Tuning a nanobody against a YrhB domain-containing protein

The starting design is a 118-residue nanobody that sits against its target, a YrhB domain-containing protein from Comamonadaceae, using all three CDR loops and part of its framework. Every structure and outcome here is a computed prediction, not a laboratory measurement.

Target sequence: MTITRNEATALVQSTVNQLASAAGDVFLIQPEFTVEVANGWVFFYNSEEFVRTGEPSAALAGNGPIFVTLEGKVHALATHTSWEKQLASL

Starting nanobody: EVQLVESGGGLVQPGGSLRLSCAASGYTSYIAFIGWYRQAPGKGREFVAAITRDGGTYYADSVKGRFTISRDNSKNTVYLQMNSLRAEDTAVYYCAAYSYYPYGLFYWGQGTQVTVSS

Structure prediction before any mutation:
């Protein structure tokens, strides 16, 4: 059973909310950067302050993108390798 | 893809100065800002300074008045002049570039060690 992009977005927002709570911060998905790929979507996020203001001091440094499969599996990607390479190895 | 190469780190006495350099290459047309982050042993990376495409500069409160970020005429090299160095400035300093196209990502250099010790 495949999920919709809206359902995938909800899964990712839940995931980034958990990360933000652990950090004592607020994170938002940047939907303008979401990439549709053959087997799902890749989502990008940052702190609410950075999304709202663009201030470099607010930008997250360790926020790897999140890949969600058509089946609803959520994969947090690393920052040290490109997301394209990481998807190719899945 | 953007490549960043840092240089200029080293050992310096308290009150001394160092100048860090970050050379950027590759697809630099979409870089919104280039900056410096640092990581002391046992701590997370913290923001130090950034310079935007239009020349705006930003500093962490802990370095204001002591550090100056600048860009040379080549537009592909960013400098961090660090004056009045203190022991708490000891860290690995990373150059980072934020690209806004096609998606928002940081590119990171490998880091350069700065040690402030008497």
């Amino acid at each position: 059973m495949t999920i919709t992009r809206n359902e995938a977005t909800a899964l990712v927002q839940s995931t980034v909310n958990q990360l933000a709570s652990a950090a004592g911060d607020v994170f938002l998905i940047q939907p303008e950067f979401t990439v549709e790929v053959a087997n799902g979507w890749v989502f990008f996020y940052n702190s609410e302050e950075f999304v709202r203001t663009g201030e470099p001091s607010a930008a997250l440094a360790g926020n790897g993108p999140i890949f969600v499969t058509l089946e609803g599996k959520v994969h947090a990607l690393a920052t040290h390798t490109s997301w394209e390479k990481q998807l190719a190895s899945l | 893809e953007v490549q960043l190469v840092e240089s200029g780190g080293g050992l310096v006495q308290p009150g001394g100065s160092l100048r860090l350099s970050c050379a950027a290459s590759g697809y630099t047309s979409y870089i919104a800002f280039i900056g410096w982050y640092r990581q002391a042993p046992g701590k997370g990376r913290e923001f130090v300074a950034a310079i935007t495409r239009d020349g705006g500069t930003y500093y962490a409160d802990s370095v204001k008045g002591r550090f100056t970020i600048s860009r040379d005429n080549s537009k592909n090299t960013v400098y961090l002049q660090m004056n009045s160095l203190r022991a708490e400035d000891t860290a690995v300093y990373y150059c980072a570039a934020y690209s806004y196209y096609p998606y928002g990502l940081f590119y990171w250099g490998q880091g350069t060690q700065v040690t402030v010790s008497s």

Residues are numbered sequentially along each chain, not by an antibody scheme. The binder's F33, F47, A50, T52 and Y58 gather around target P56, while its F33 and Y98 rest against target F50. In CDR3, Y103 lies against target F33, V35, F44 and W83 and hydrogen-bonds to W83 and E84. Binder L105 meets target F44, binder F106 meets target A59, and the framework's Y37 and W108 touch target A61. Both chains have an F33; mutations always refer to the binder.

1. Is predicted binding enhanced by G104->Y? No, it is diminished. This CDR3 glycine only grazes target F33 and F44, and with tyrosine in its place the binder can no longer be positioned reliably. A large ring may not fit here, or the loop may need a shape that tyrosine disfavors. The starting design remains the current lead.

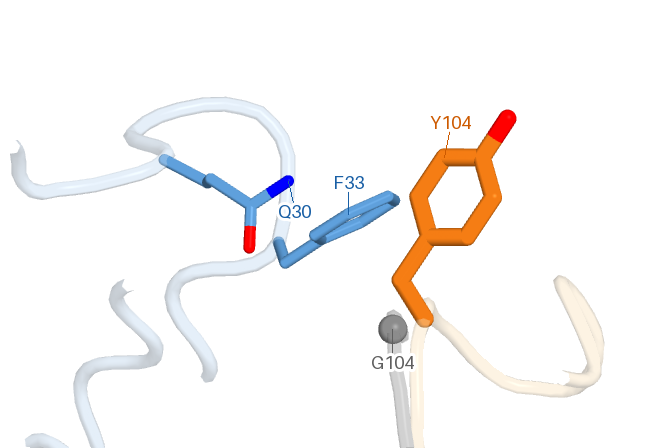
G104->Y laid onto the earlier design's pose, with the old side chain in gray, the new one in orange and target Q30 and F33 in blue. In every panel, a dashed line is a polar contact in that particular model; only those that persist from model to model count as bonds in the text.

2. Following Y58->D, how does the binder compare with the current lead? It is predicted to bind comparably. The CDR2 tyrosine lies against target E55 and P56, whereas aspartate hydrogen-bonds to the backbone and side chain of target S57 and brings a negative charge near E55. The new bonds may roughly offset the lost packing and the repulsion. The lead is unchanged.

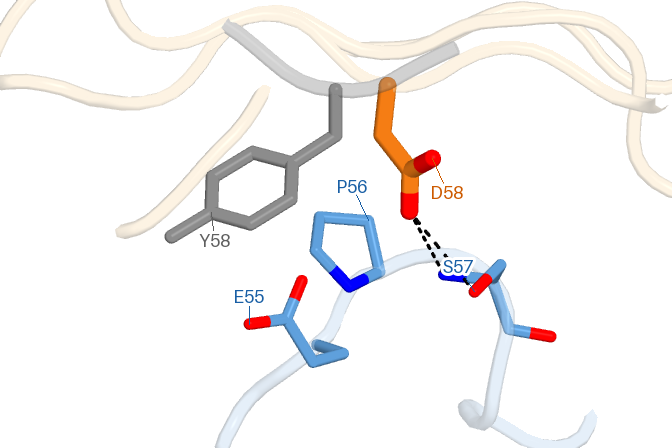
Y58->D beside target E55, P56 and S57.

3. Would Y58->D/Y98->F/Y103->W be a stronger or a weaker candidate for binding? Stronger, the prediction suggests. D58 makes the same trade as before. In CDR3, F98 sheds a hydroxyl and stays on target F50. W103 keeps the tyrosine's hydrophobic partners and also presses against target E84, though the hydrogen bonds to W83 and E84 are lost. Binder Y100 gains contact with target F50.

A broader ring at 103 and a less polar one at 98 plausibly suit these oily surfaces, but neither is tested alone, so the credit belongs to the combination. All three mutations enter the current lead.

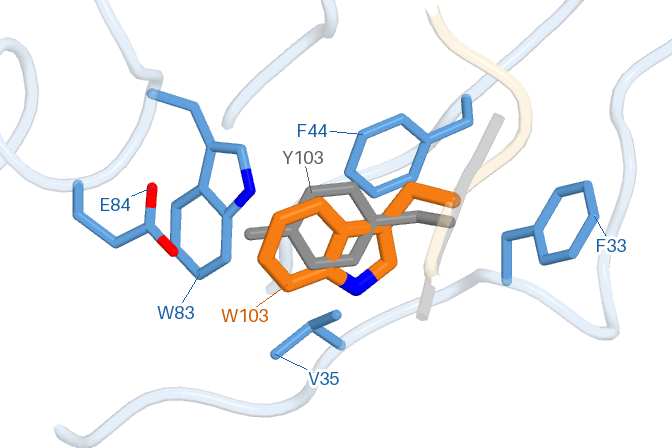
Y103->W among target F33, V35, F44, W83 and E84.

4. Could D58->E boost affinity for the target? Yes, it is predicted to. Glutamate keeps the hydrogen bonds to target S57 and, being one methylene longer, also rests against that serine. Its charge is still close to target E55, so any benefit may come from a more comfortable reach to S57. E58 is carried forward.

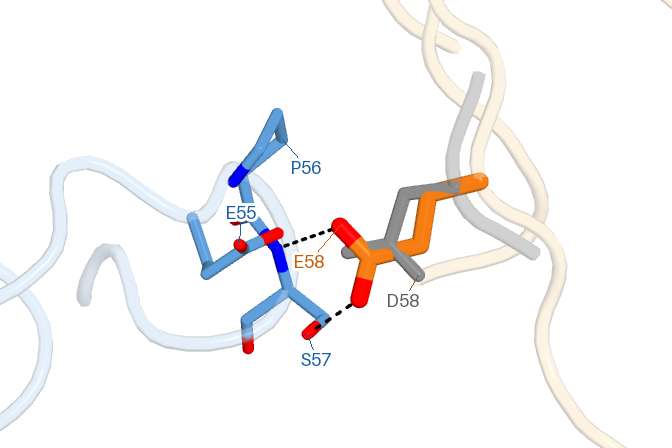
D58->E with target E55, P56 and S57.

5. Is it true that the G56->S variant and the current lead bind about equally? True, as modelled. Neither glycine nor serine at this CDR2 position makes a lasting contact with the target, so the added hydroxyl seems to have nothing to engage. The binder keeps G56.

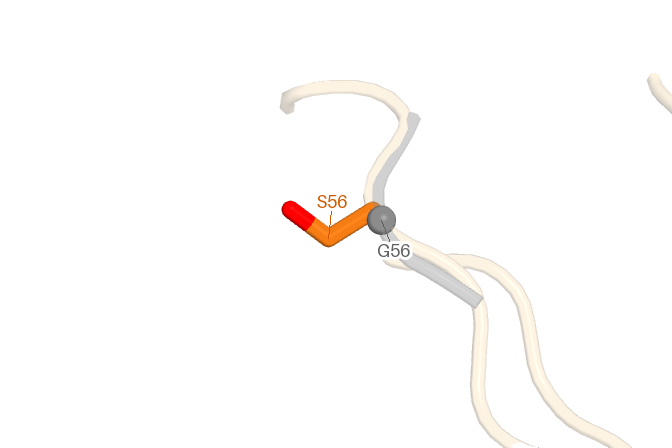
G56->S, with no target residue near enough to be drawn.

6. Is the G104->P variant going to bind worse? No, it is predicted to bind far better. In the current lead, glycine merely brushes target F33 and N46. Proline settles against target Q30, F33 and F44, although binder Y37 loses its contact with target A61. Proline's compact ring pairs well with aromatic faces and restricts the backbone, so it may both fill a gap and hold CDR3 in a useful shape. P104 joins the lead.

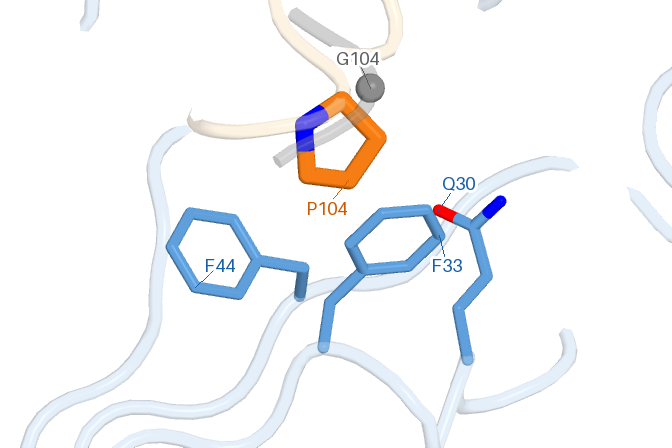
G104->P beside target Q30, F33 and F44.

7. Does Y100->D enhance binding? No, computed binding is diminished. In the current lead this CDR3 tyrosine lies against both target F33 and F50, while aspartate hardly reaches F33. A short, charged side chain is probably a poor substitute for a ring next to these phenylalanines. Y100 stays.

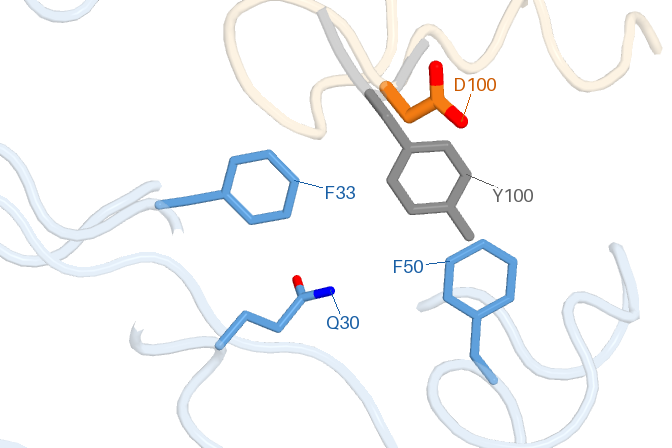
Y100->D with target Q30, F33 and F50.

8. After E58->D, how does binding compare with that of the current lead? It is expected to be about the same. Aspartate gives up the packing against target S57 but retains the hydrogen bonds and the nearness to target E55. Step 4 favors glutamate before P104 is present, and the contacts do not explain why the reversal now costs so little. The preference is best treated as dependent on context, and E58 remains.

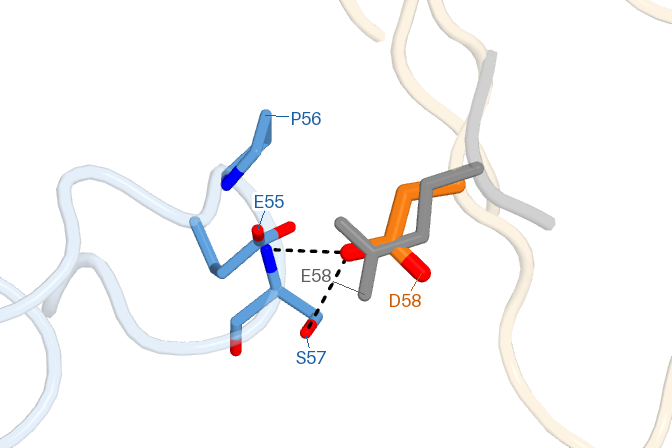
E58->D near target E55, P56 and S57.

9. Would P104->I make a stronger or a weaker candidate? A far weaker one, by prediction. Proline fits against target Q30, F33 and F44, but no dependable binding arrangement emerges for isoleucine. Hydrophobicity alone is apparently not enough: the branched side chain may crowd the site, and it lacks proline's backbone constraint. The lead keeps P104.

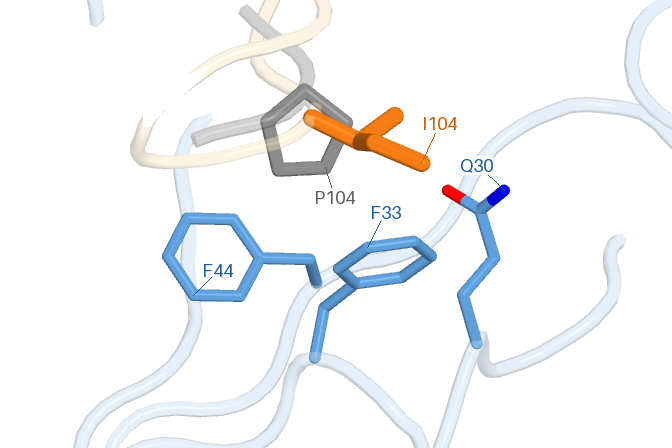
P104->I with target Q30, F33 and F44.

10. Could F98->K raise the binder's affinity? No, it is predicted to lower it. Lysine still lies against target F50, but the binder shifts on the target. Binder P102 gains target F33 and F44, and W103 gains target P65. In exchange, binder Y100, W103 and P104 lose target F50, V35 and F33, respectively. A flexible, charged chain may anchor CDR3 less well than a flat ring does, and F98 is retained.

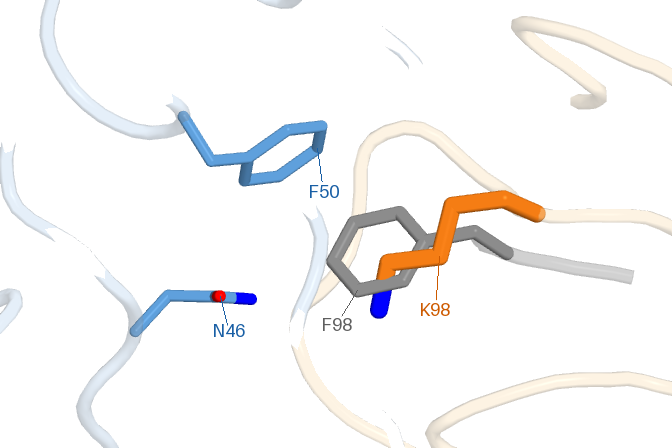
F98->K beside target N46 and F50.

11. True or false: the Y100->S variant and the current lead bind about equally? False; the variant is predicted to bind far worse. Serine holds no stable contact where tyrosine reaches target F33 and F50. Elsewhere, binder F106 loses target A61, and binder Y37 gains a hydrogen bond to the backbone of target P56. Since serine is uncharged, the missing ring looks like the problem it shares with aspartate. The mutation is dropped.

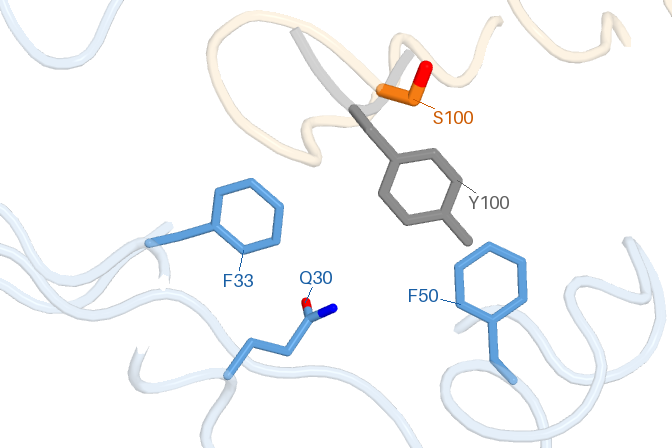
Y100->S with target Q30, F33 and F50.

12. Is the binder's F33->M variant going to bind worse? Yes, far worse in the prediction. This CDR1 phenylalanine touches target F50 and P56, and methionine keeps only P56. The surroundings also rearrange: binder F47 loses target P56 and S57, and binder A50 loses P56, while binder A32 gains P56 and F98 gains P56 and target A59. The rigid ring may organize the cluster around the target's proline in a way that a flexible chain cannot. The lead is unchanged.

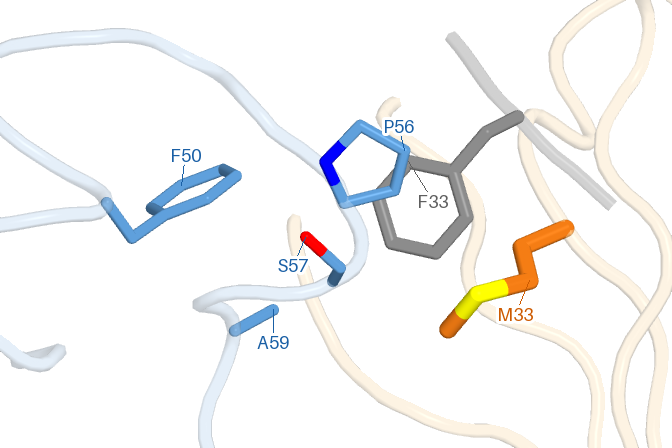
Binder F33->M near target F50, P56, S57 and A59.

13. Is binding enhanced by P104->A? No, modelled binding is greatly diminished. Alanine still touches target F33 but misses Q30 and F44. Crowding is unlikely with so small a residue, which suggests that proline's particular shape and stiffness are what glycine, alanine and the larger replacements all lack. P104 stays.

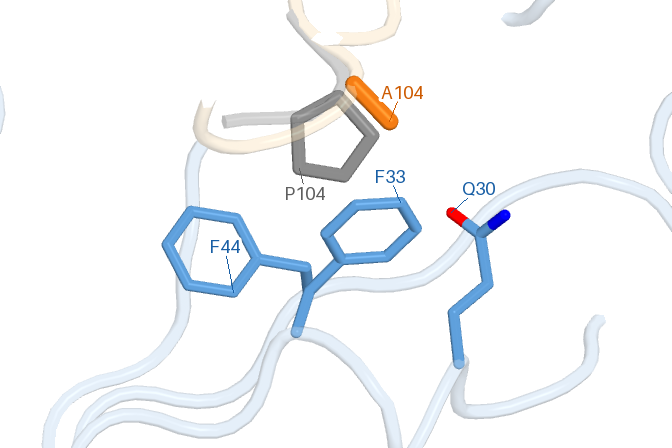
P104->A beside target Q30, F33 and F44.

14. Following F33->Y, how does the binder compare with the current lead? It is predicted to bind far worse. Only a hydroxyl is added to the ring that meets target F50 and P56, yet the complex can no longer be modelled with confidence. There may be no room or polar partner for that group, though without reliable contacts this is a guess. The binder keeps its phenylalanine.

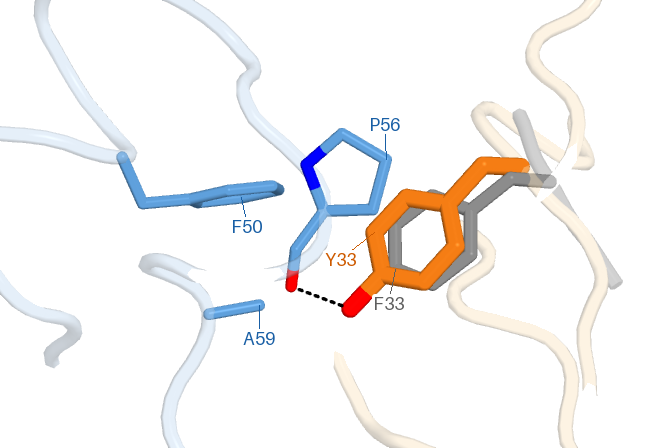
Binder F33->Y with target F50, P56 and A59.

15. Would Y100->V give a stronger or a weaker binder? A much weaker one is predicted. Valine only skims target F33 and loses F50, while binder Y37 again picks up a hydrogen bond to the backbone of target P56. Valine is nonpolar but short, so this position seems to need the reach and broad face of a ring. Y100 is kept.

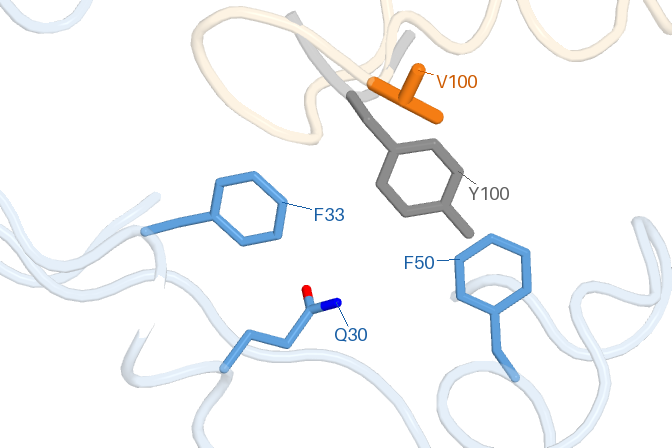
Y100->V near target Q30, F33 and F50.

16. Could F106->L boost binding? Yes, the prediction is that it does. In the current lead this CDR3 phenylalanine covers target A59, L60 and A61, whereas leucine touches only A61. Binder F33 gains target A59, and Y100 loses target F50. The smaller side chain may let the surfaces settle differently, but the contacts do not clearly explain the gain. L106 is carried forward.

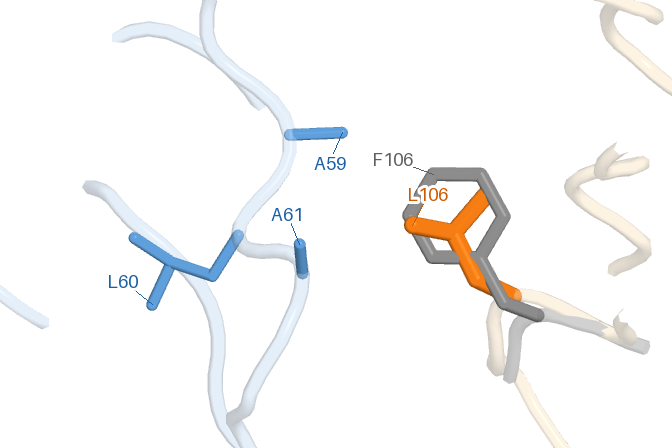
F106->L beside target A59, L60 and A61.

The best design overall is the one from step 16. It carries Y58->E/Y98->F/Y103->W/G104->P/F106->L, has a confidently modelled interface, and is predicted to bind far better than the start.

Final nanobody: EVQLVESGGGLVQPGGSLRLSCAASGYTSYIAFIGWYRQAPGKGREFVAAITRDGGTEYADSVKGRFTISRDNSKNTVYLQMNSLRAEDTAVYYCAAFSYYPWPLLYWGQGTQVTVSS

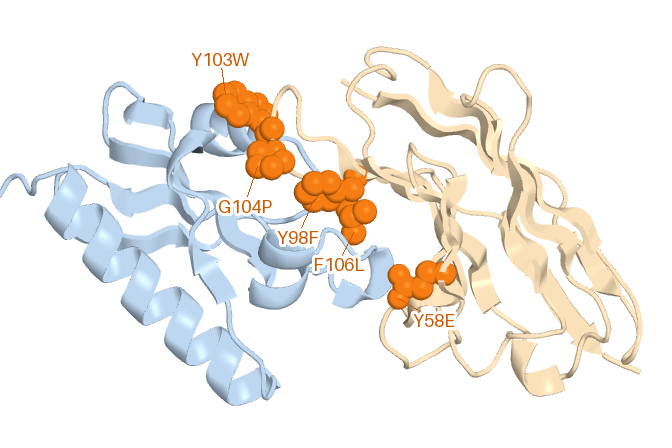
The whole final complex, with the target in pale blue, the binder in pale orange and the side chains that differ from the start as orange spheres.

The predictions favor a largely hydrophobic grip on two regions of this target. On the surface formed by target F33, V35, F44 and W83, they favor proline at binder position 104, the clearest single gain, flanked by W103 and L105 and supported by Y100 on target F33. In the final design W103 also hydrogen-bonds to target E84, though its benefit is seen only in combination.

Around target F50 and P56, they favor phenylalanines at binder positions 33 and 98, with F47, A50 and T52 completing the enclosure of P56. At binder position 58, glutamate or aspartate can hydrogen-bond to target S57 despite the nearby E55. Leucine is preferred to phenylalanine at 106, where it joins binder W108 on target A61.

The predictions argue against small or bulky substitutes for the binder's P104, short side chains at 100, lysine at 98, and even such seemingly mild replacements for its F33 as methionine or tyrosine.